Refining a minibinder against a cupin domain

The binder covers a patch of strands and loops on a cupin domain-containing protein from Alphaproteobacteria, a surface that mixes exposed backbone with hydrophobic and charged side chains. All structures and binding effects described here are computed, not observed in experiments.

Target sequence: MNLIRKFANEDLHYEYGLDGIRTFPWPGITPPFGGGYCIVRPGTDTLAHVNSPSDEDEMFIAIAGEAEVLLDGTSHRVKQGDIVMIPRGVDHFVRNDTAEPFHFYTIWWSGQDVAAYLAAEGQRAPVAA

Starting minibinder, 83 residues: GELSPDEQAAERLLERLENGEITEEEFERQAKRHPKKVQREIIRMGQRSDDPEIRELADELHRQYNRQVREDIRRRRNRENDR

A model of the two together, with the target as the first chain:
């Protein structure tokens, strides 16, 4: 089982106005959430959207640089270390109005997927001591 | 790896542009008549095109799309405030 993935810019895929790579699937480890490392190029915007499925929440963790984050049309300045919580139904996009790349990690989860995961975990027998 | 219906619609429109069956102006008009879900796929796929002219066109659609979404949100809020 590989437990380390080295970061490399050449592994990123440009989609929806950002360069990104998904963390999952990971062989042998399937959490009830998705995640990805994302870079927004200088002077560019990501594509505005509302998460799908409709019960999906999302959280950004700003890693490097700074940018504007639009949440349901309202602009918020976000810098390294800041957390952006994006509830289901909130339209959002990132605007990098700086000369430097903006890096963030994102985590998203569907309420249904979380509930299914917890139900399955509750049925597993504990390992005997 | 099967394309969703939204992705299939986006692919068909982009292929017509790539094949010269429609002009850039016609492409823009037809793209904007699609539902928002399809427009996002047109933009995503166009931004990944091997053709730099198609990538630039998709970038312009992206900017217009985000502007329109912000305007739609603003108009919705104004209607709510007028009640």

Binder helix 3 lies against target Y14, E15, Y16, L47 and H49. Helix 4 runs from target residues D45 to A48 toward target D72, D91, F93 and R95. Each candidate is made from the working design, the best one so far, and compared with it.

Checked in silico, I43K with R48L looks like a severe downgrade, and no reliable bound arrangement emerges. The pair puts a charge where binder I43 meets hydrophobic target L47 and removes binder R48's salt bridge to target E15. This candidate cannot separate the two effects.

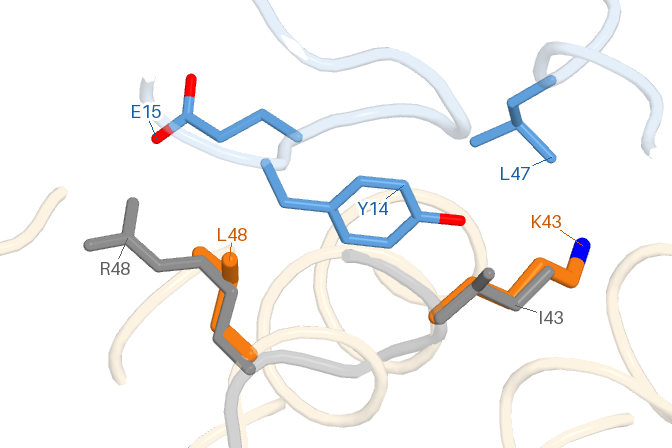
I43K and R48L laid onto the earlier design's pose, with old side chains gray, new ones orange, and target Y14, E15 and L47 blue. Throughout, dashed lines are the polar contacts of just the one model drawn; only those that persist from model to model count as bonds in the text.

R48Y is a predicted regression from the working design. The tyrosine gives up arginine's packing and salt bridge with target E15 and only grazes target H13 and Y14. The cost could come from the lost contacts or from accommodating a bulky ring.

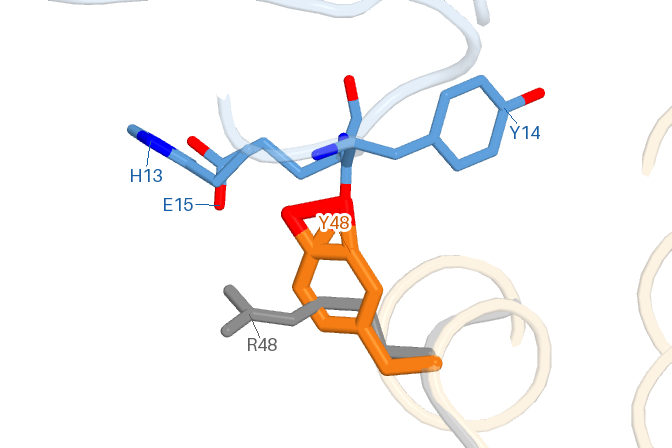
R48Y with target H13, Y14 and E15.

When you put I73R and R76E into the binder, predicted affinity falls sharply, and the complex becomes uncertain. Binder I73 originally rests against target D72 and D91, while binder R76 pairs with target D72. Glutamate may repel that aspartate, but either mutation could be responsible.

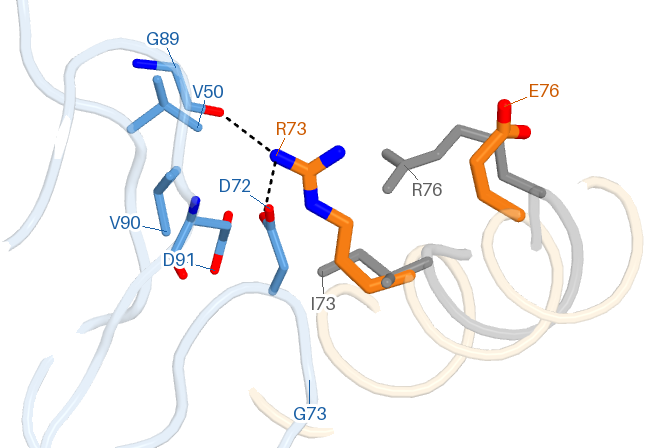
I73R and R76E with target D72, G73 and D91.

The Q47M mutant is expected to bind far less avidly than the working design. The binder's glutamine lies against target Y14, whereas the methionine version finds no dependable placement. Methionine lacks the amide, suggesting that this site prefers a polar group.

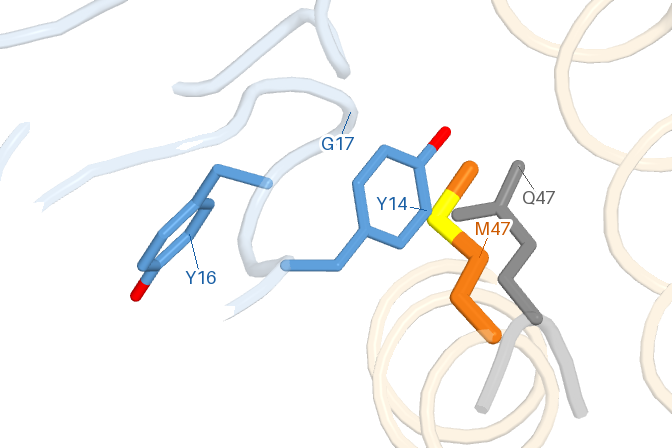
Q47M with target Y14, Y16 and G17.

Versus the working design, R70P is predicted to be the weaker binder. Packing on target F93 disappears, as do binder V69's contact with target A48 and binder R77's hydrogen bonds to target D72 and T74. Proline probably distorts helix 4, which would explain why the losses spread.

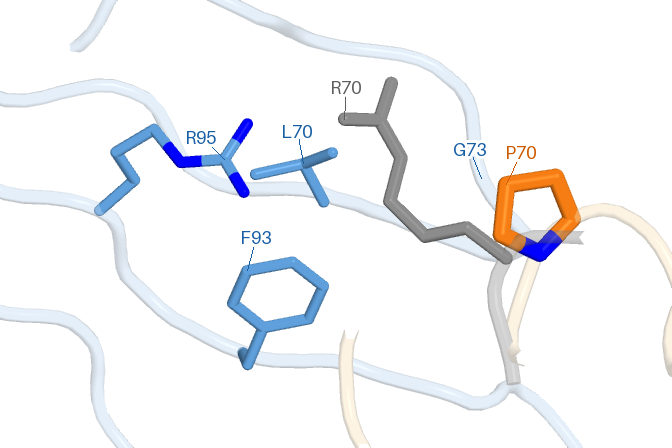
R70P with target L70, F93 and R95.

Grafting I43M onto the working design greatly loosens its modelled grip. Isoleucine sits against target L47, but with methionine the binder has no convincing position. Both are hydrophobic, so isoleucine's compact, branched shape seems to matter.

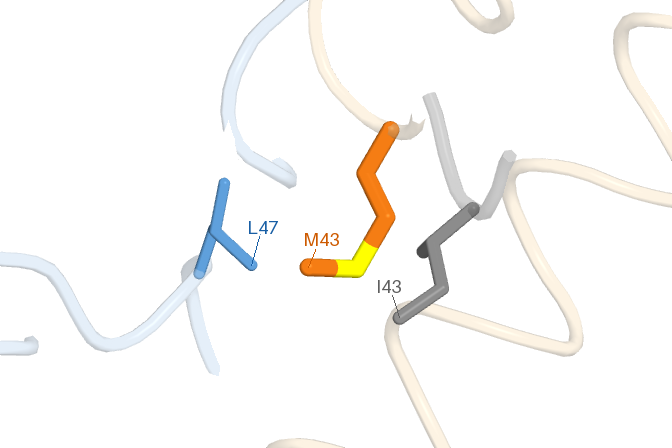
I43M with target L47.

Checked in silico, R48A looks like a wash and is not kept. Alanine makes no lasting target contact, while binder R70 picks up packing on target L70. The salt bridge to target E15 thus appears dispensable, and the earlier tyrosine's penalty more likely reflects its ring.

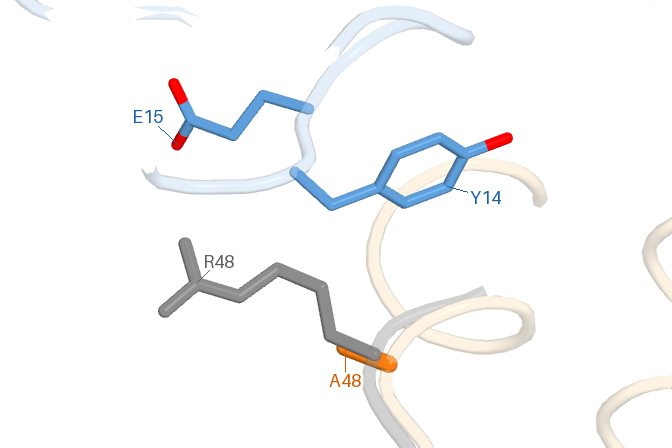
R48A with target Y14 and E15.

I43M with I73T is a large computed regression, with no trustworthy bound structure. Threonine offers less hydrocarbon than isoleucine to lay against target D72 and D91. However, I43M beside target L47 is already very damaging alone, so threonine's own effect is unknown.

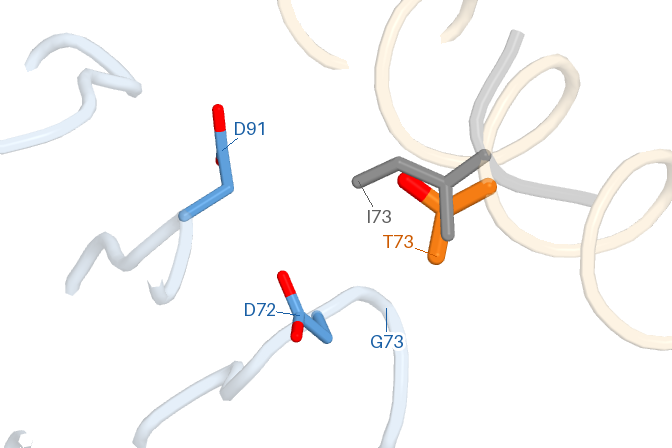
I73T with target D72, G73 and D91.

When you put H62A and R77L into the binder, predicted affinity drops steeply. Histidine hydrogen-bonds to the backbone of target D45, T46 and L47, whereas alanine merely brushes that leucine. R77L forfeits hydrogen bonds to target D72 and T74, and binder R70 leaves target F93. New hydrogen bonds from binder Q47 and D59 apparently cannot compensate, and neither mutation can be blamed alone.

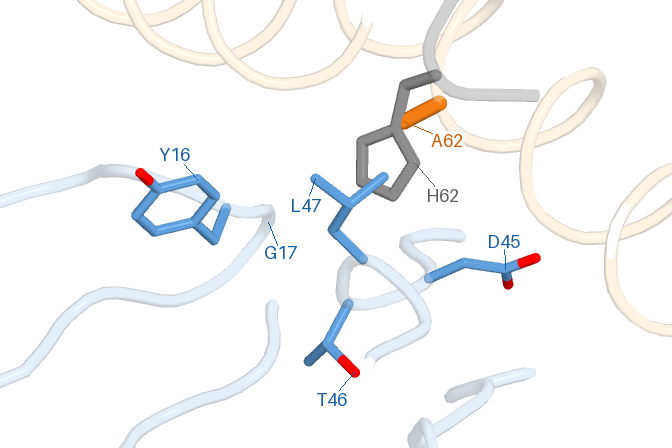
H62A with target D45, T46 and L47.

The N66R mutant is expected to bind much less avidly, and cannot be placed with confidence. The binder's asparagine hydrogen-bonds to the backbone of target T46 and A48. Arginine is probably too long for such a close approach.

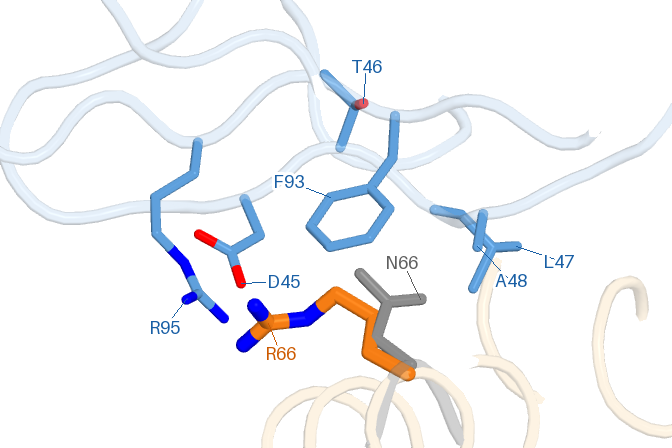
N66R laid onto the earlier design's pose, with target T46, A48, F93 and R95.

Versus the working design, still the starting sequence, I73R is predicted to be by far the weaker binder. Isoleucine's packing on target D72 and D91 gives way to an uncertain complex, even without R76E. Nearby acids do not guarantee that a positive residue will suit a site.

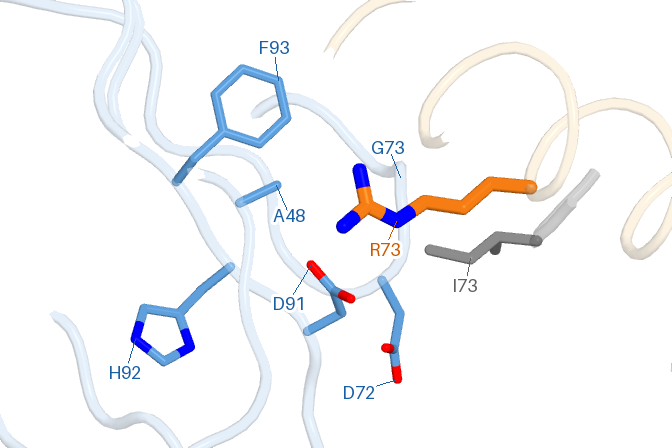
I73R with target D72, G73 and D91.

Grafting Y65F and R70E onto the working design improves its modelled grip, and both are carried forward. Phenylalanine keeps tyrosine's contact with target L47. Glutamate still lies against target F93, but replaces a like-charge encounter with target R95 by a salt bridge. That reversal is a plausible cause, though neither mutation is tested alone. Meanwhile, binder R48 trades its salt bridge with target E15 for a hydrogen bond to the backbone of target Y14.

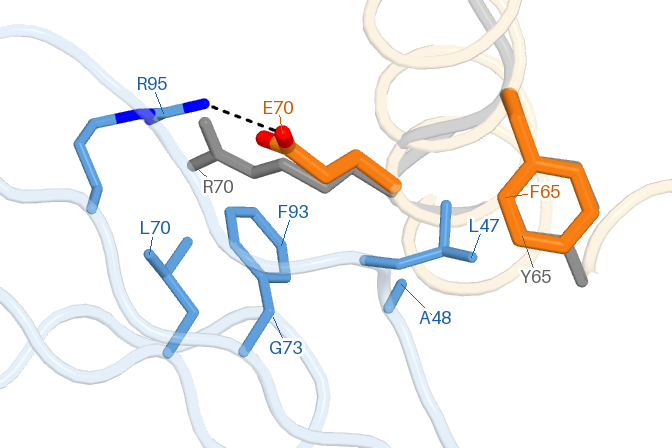
Y65F and R70E with target L47, A48, F93 and R95.

Checked in silico, I73P looks like a downgrade. Proline loses isoleucine's contacts with target D72, G73 and D91, and binder R76 and R77 lose their salt bridges to target D72. A disturbed helix may outweigh the new packing of binder N66 and V69 on target F93.

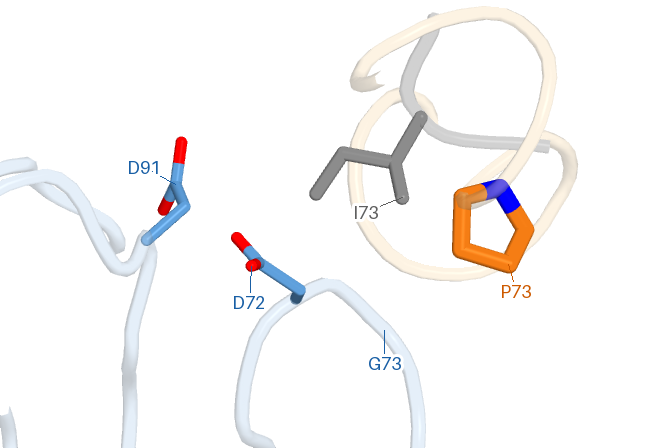
I73P with target D72, G73 and D91.

R40Y with V69I is a predicted regression. Tyrosine extends arginine's contact with target L47 to target Y16 and H49, and isoleucine touches target A48 as valine does. However, binder E41 and R44 lose their hydrogen bonds to target Y16, which may cost more than the added packing returns.

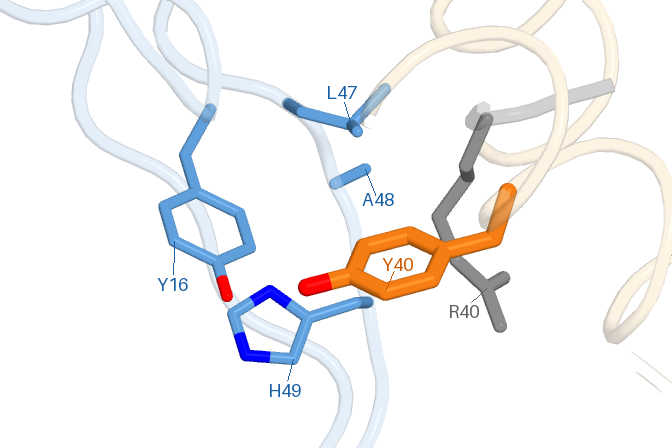
R40Y with target Y16, L47 and H49.

When you put I73F into the binder, predicted affinity rises, and the mutation joins the working design. Like isoleucine, the ring covers target D72, G73 and D91, perhaps fitting better over the glycine. Binder N66 shifts its packing from target A48 to F93 and gains a hydrogen bond to target D45. The improvement comes even though binder R76 and R77 lose their salt bridges to target D72.

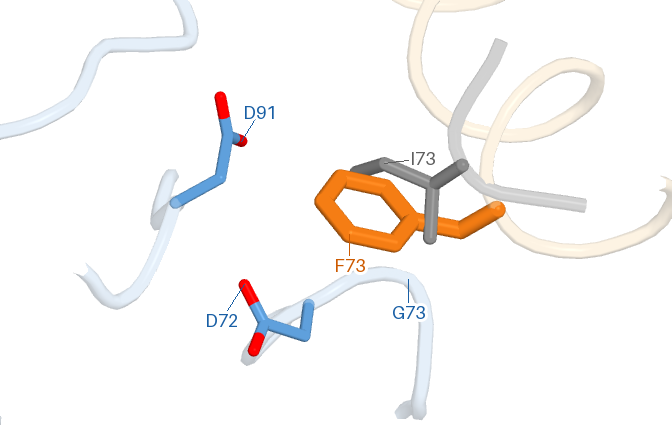
I73F with target D72, G73 and D91.

The double mutant carrying R40Y and H62Q is expected to bind more avidly, and becomes the working design. Tyrosine keeps arginine's contacts with target L47 and H49, adding packing on target Y16 and a hydrogen bond to target H49. Glutamine preserves histidine's backbone hydrogen bonds to target D45 and L47, though not T46. Binder Q47 now bonds to the backbone of target Y16 and G17, while binder R44 and N66 lose hydrogen bonds to target Y16 and D45, respectively. Given R40Y's earlier result alongside V69I, the credit belongs to the pair.

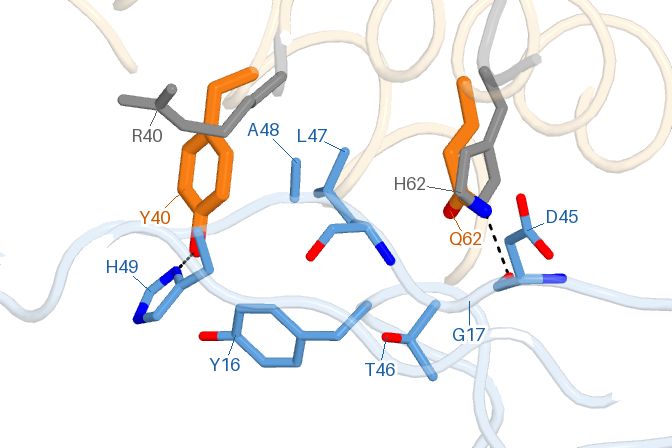
R40Y and H62Q with target Y16, D45, L47 and H49.

Versus the working design, I43L with R44Q is predicted to be much the weaker binder. Leucine scarcely reaches target L47, and glutamine loses arginine's salt bridge to target E15 and most of its packing on target E15 and Y16. Binder Y40 and Q47 also lose contacts, suggesting that helix 3 sits less snugly, though each mutation's share is unknown.

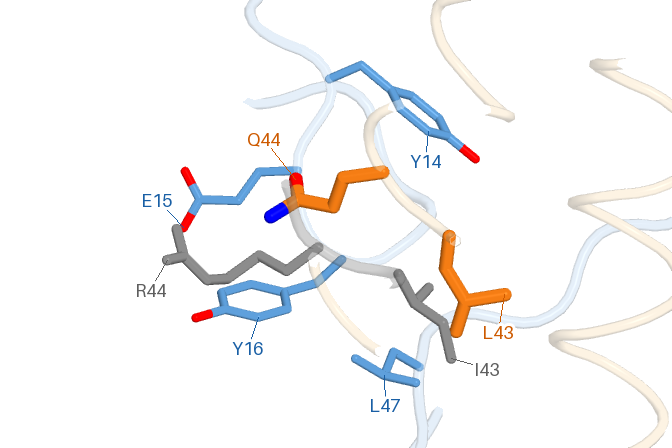
I43L and R44Q with target E15, Y16 and L47.

Grafting F73R onto the working design loosens its modelled grip. In place of the ring, arginine forms a salt bridge with target D91 and a hydrogen bond to the backbone of target D72. Yet binder Q62 loses its bond to target L47, and binder F65 and V69 leave target A48. The local gains seem to come at the expense of the wider fit.

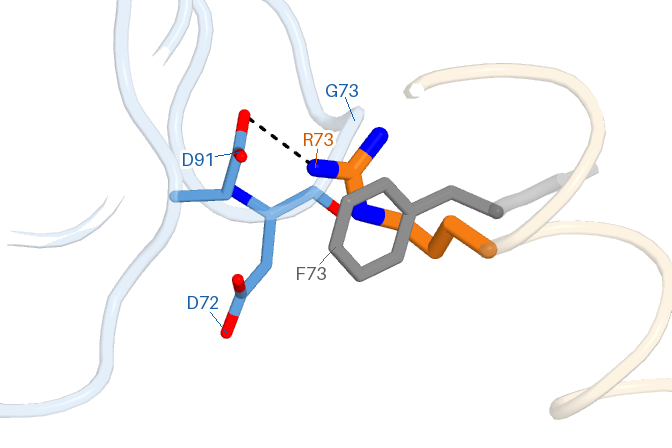
F73R with target D72, G73 and D91.

The best design carries R40Y, H62Q, Y65F, R70E and I73F. It has a confidently modelled interface and is predicted to bind far better than the start.

Final sequence: GELSPDEQAAERLLERLENGEITEEEFERQAKRHPKKVQYEIIRMGQRSDDPEIRELADELQRQFNRQVEEDFRRRRNRENDR

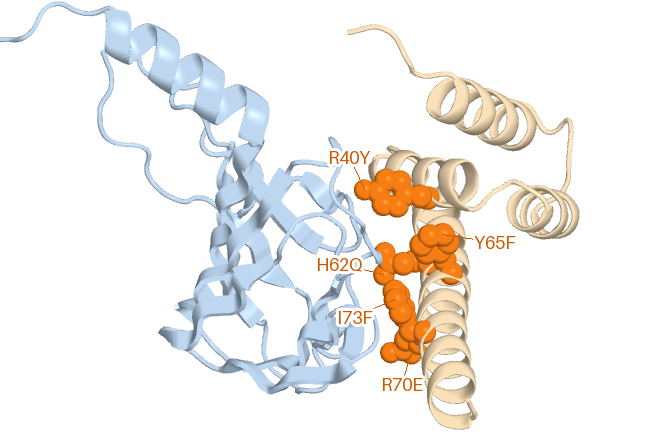
The final complex, with the target pale blue, the binder pale orange and side chains that differ from the start as orange spheres.

The predictions favor close packing around target L47 and A48, supported by hydrogen bonds to the nearby backbone. On binder helix 3, that means isoleucine at 43 and glutamine at 47, probably with arginine at 44 facing target E15. Position 48 tolerates alanine better than tyrosine. On helix 4, they favor a short amide at 66 and an aromatic ring at 73. Two further preferences are supported only as pairs: tyrosine at 40 with hydrogen-bonding glutamine at 62, and phenylalanine at 65 with glutamate at 70, opposite target R95. The predictions argue against proline in helix 4, methionine at binder positions 43 or 47, and arginine at 66 or 73, however inviting the target's nearby acids look.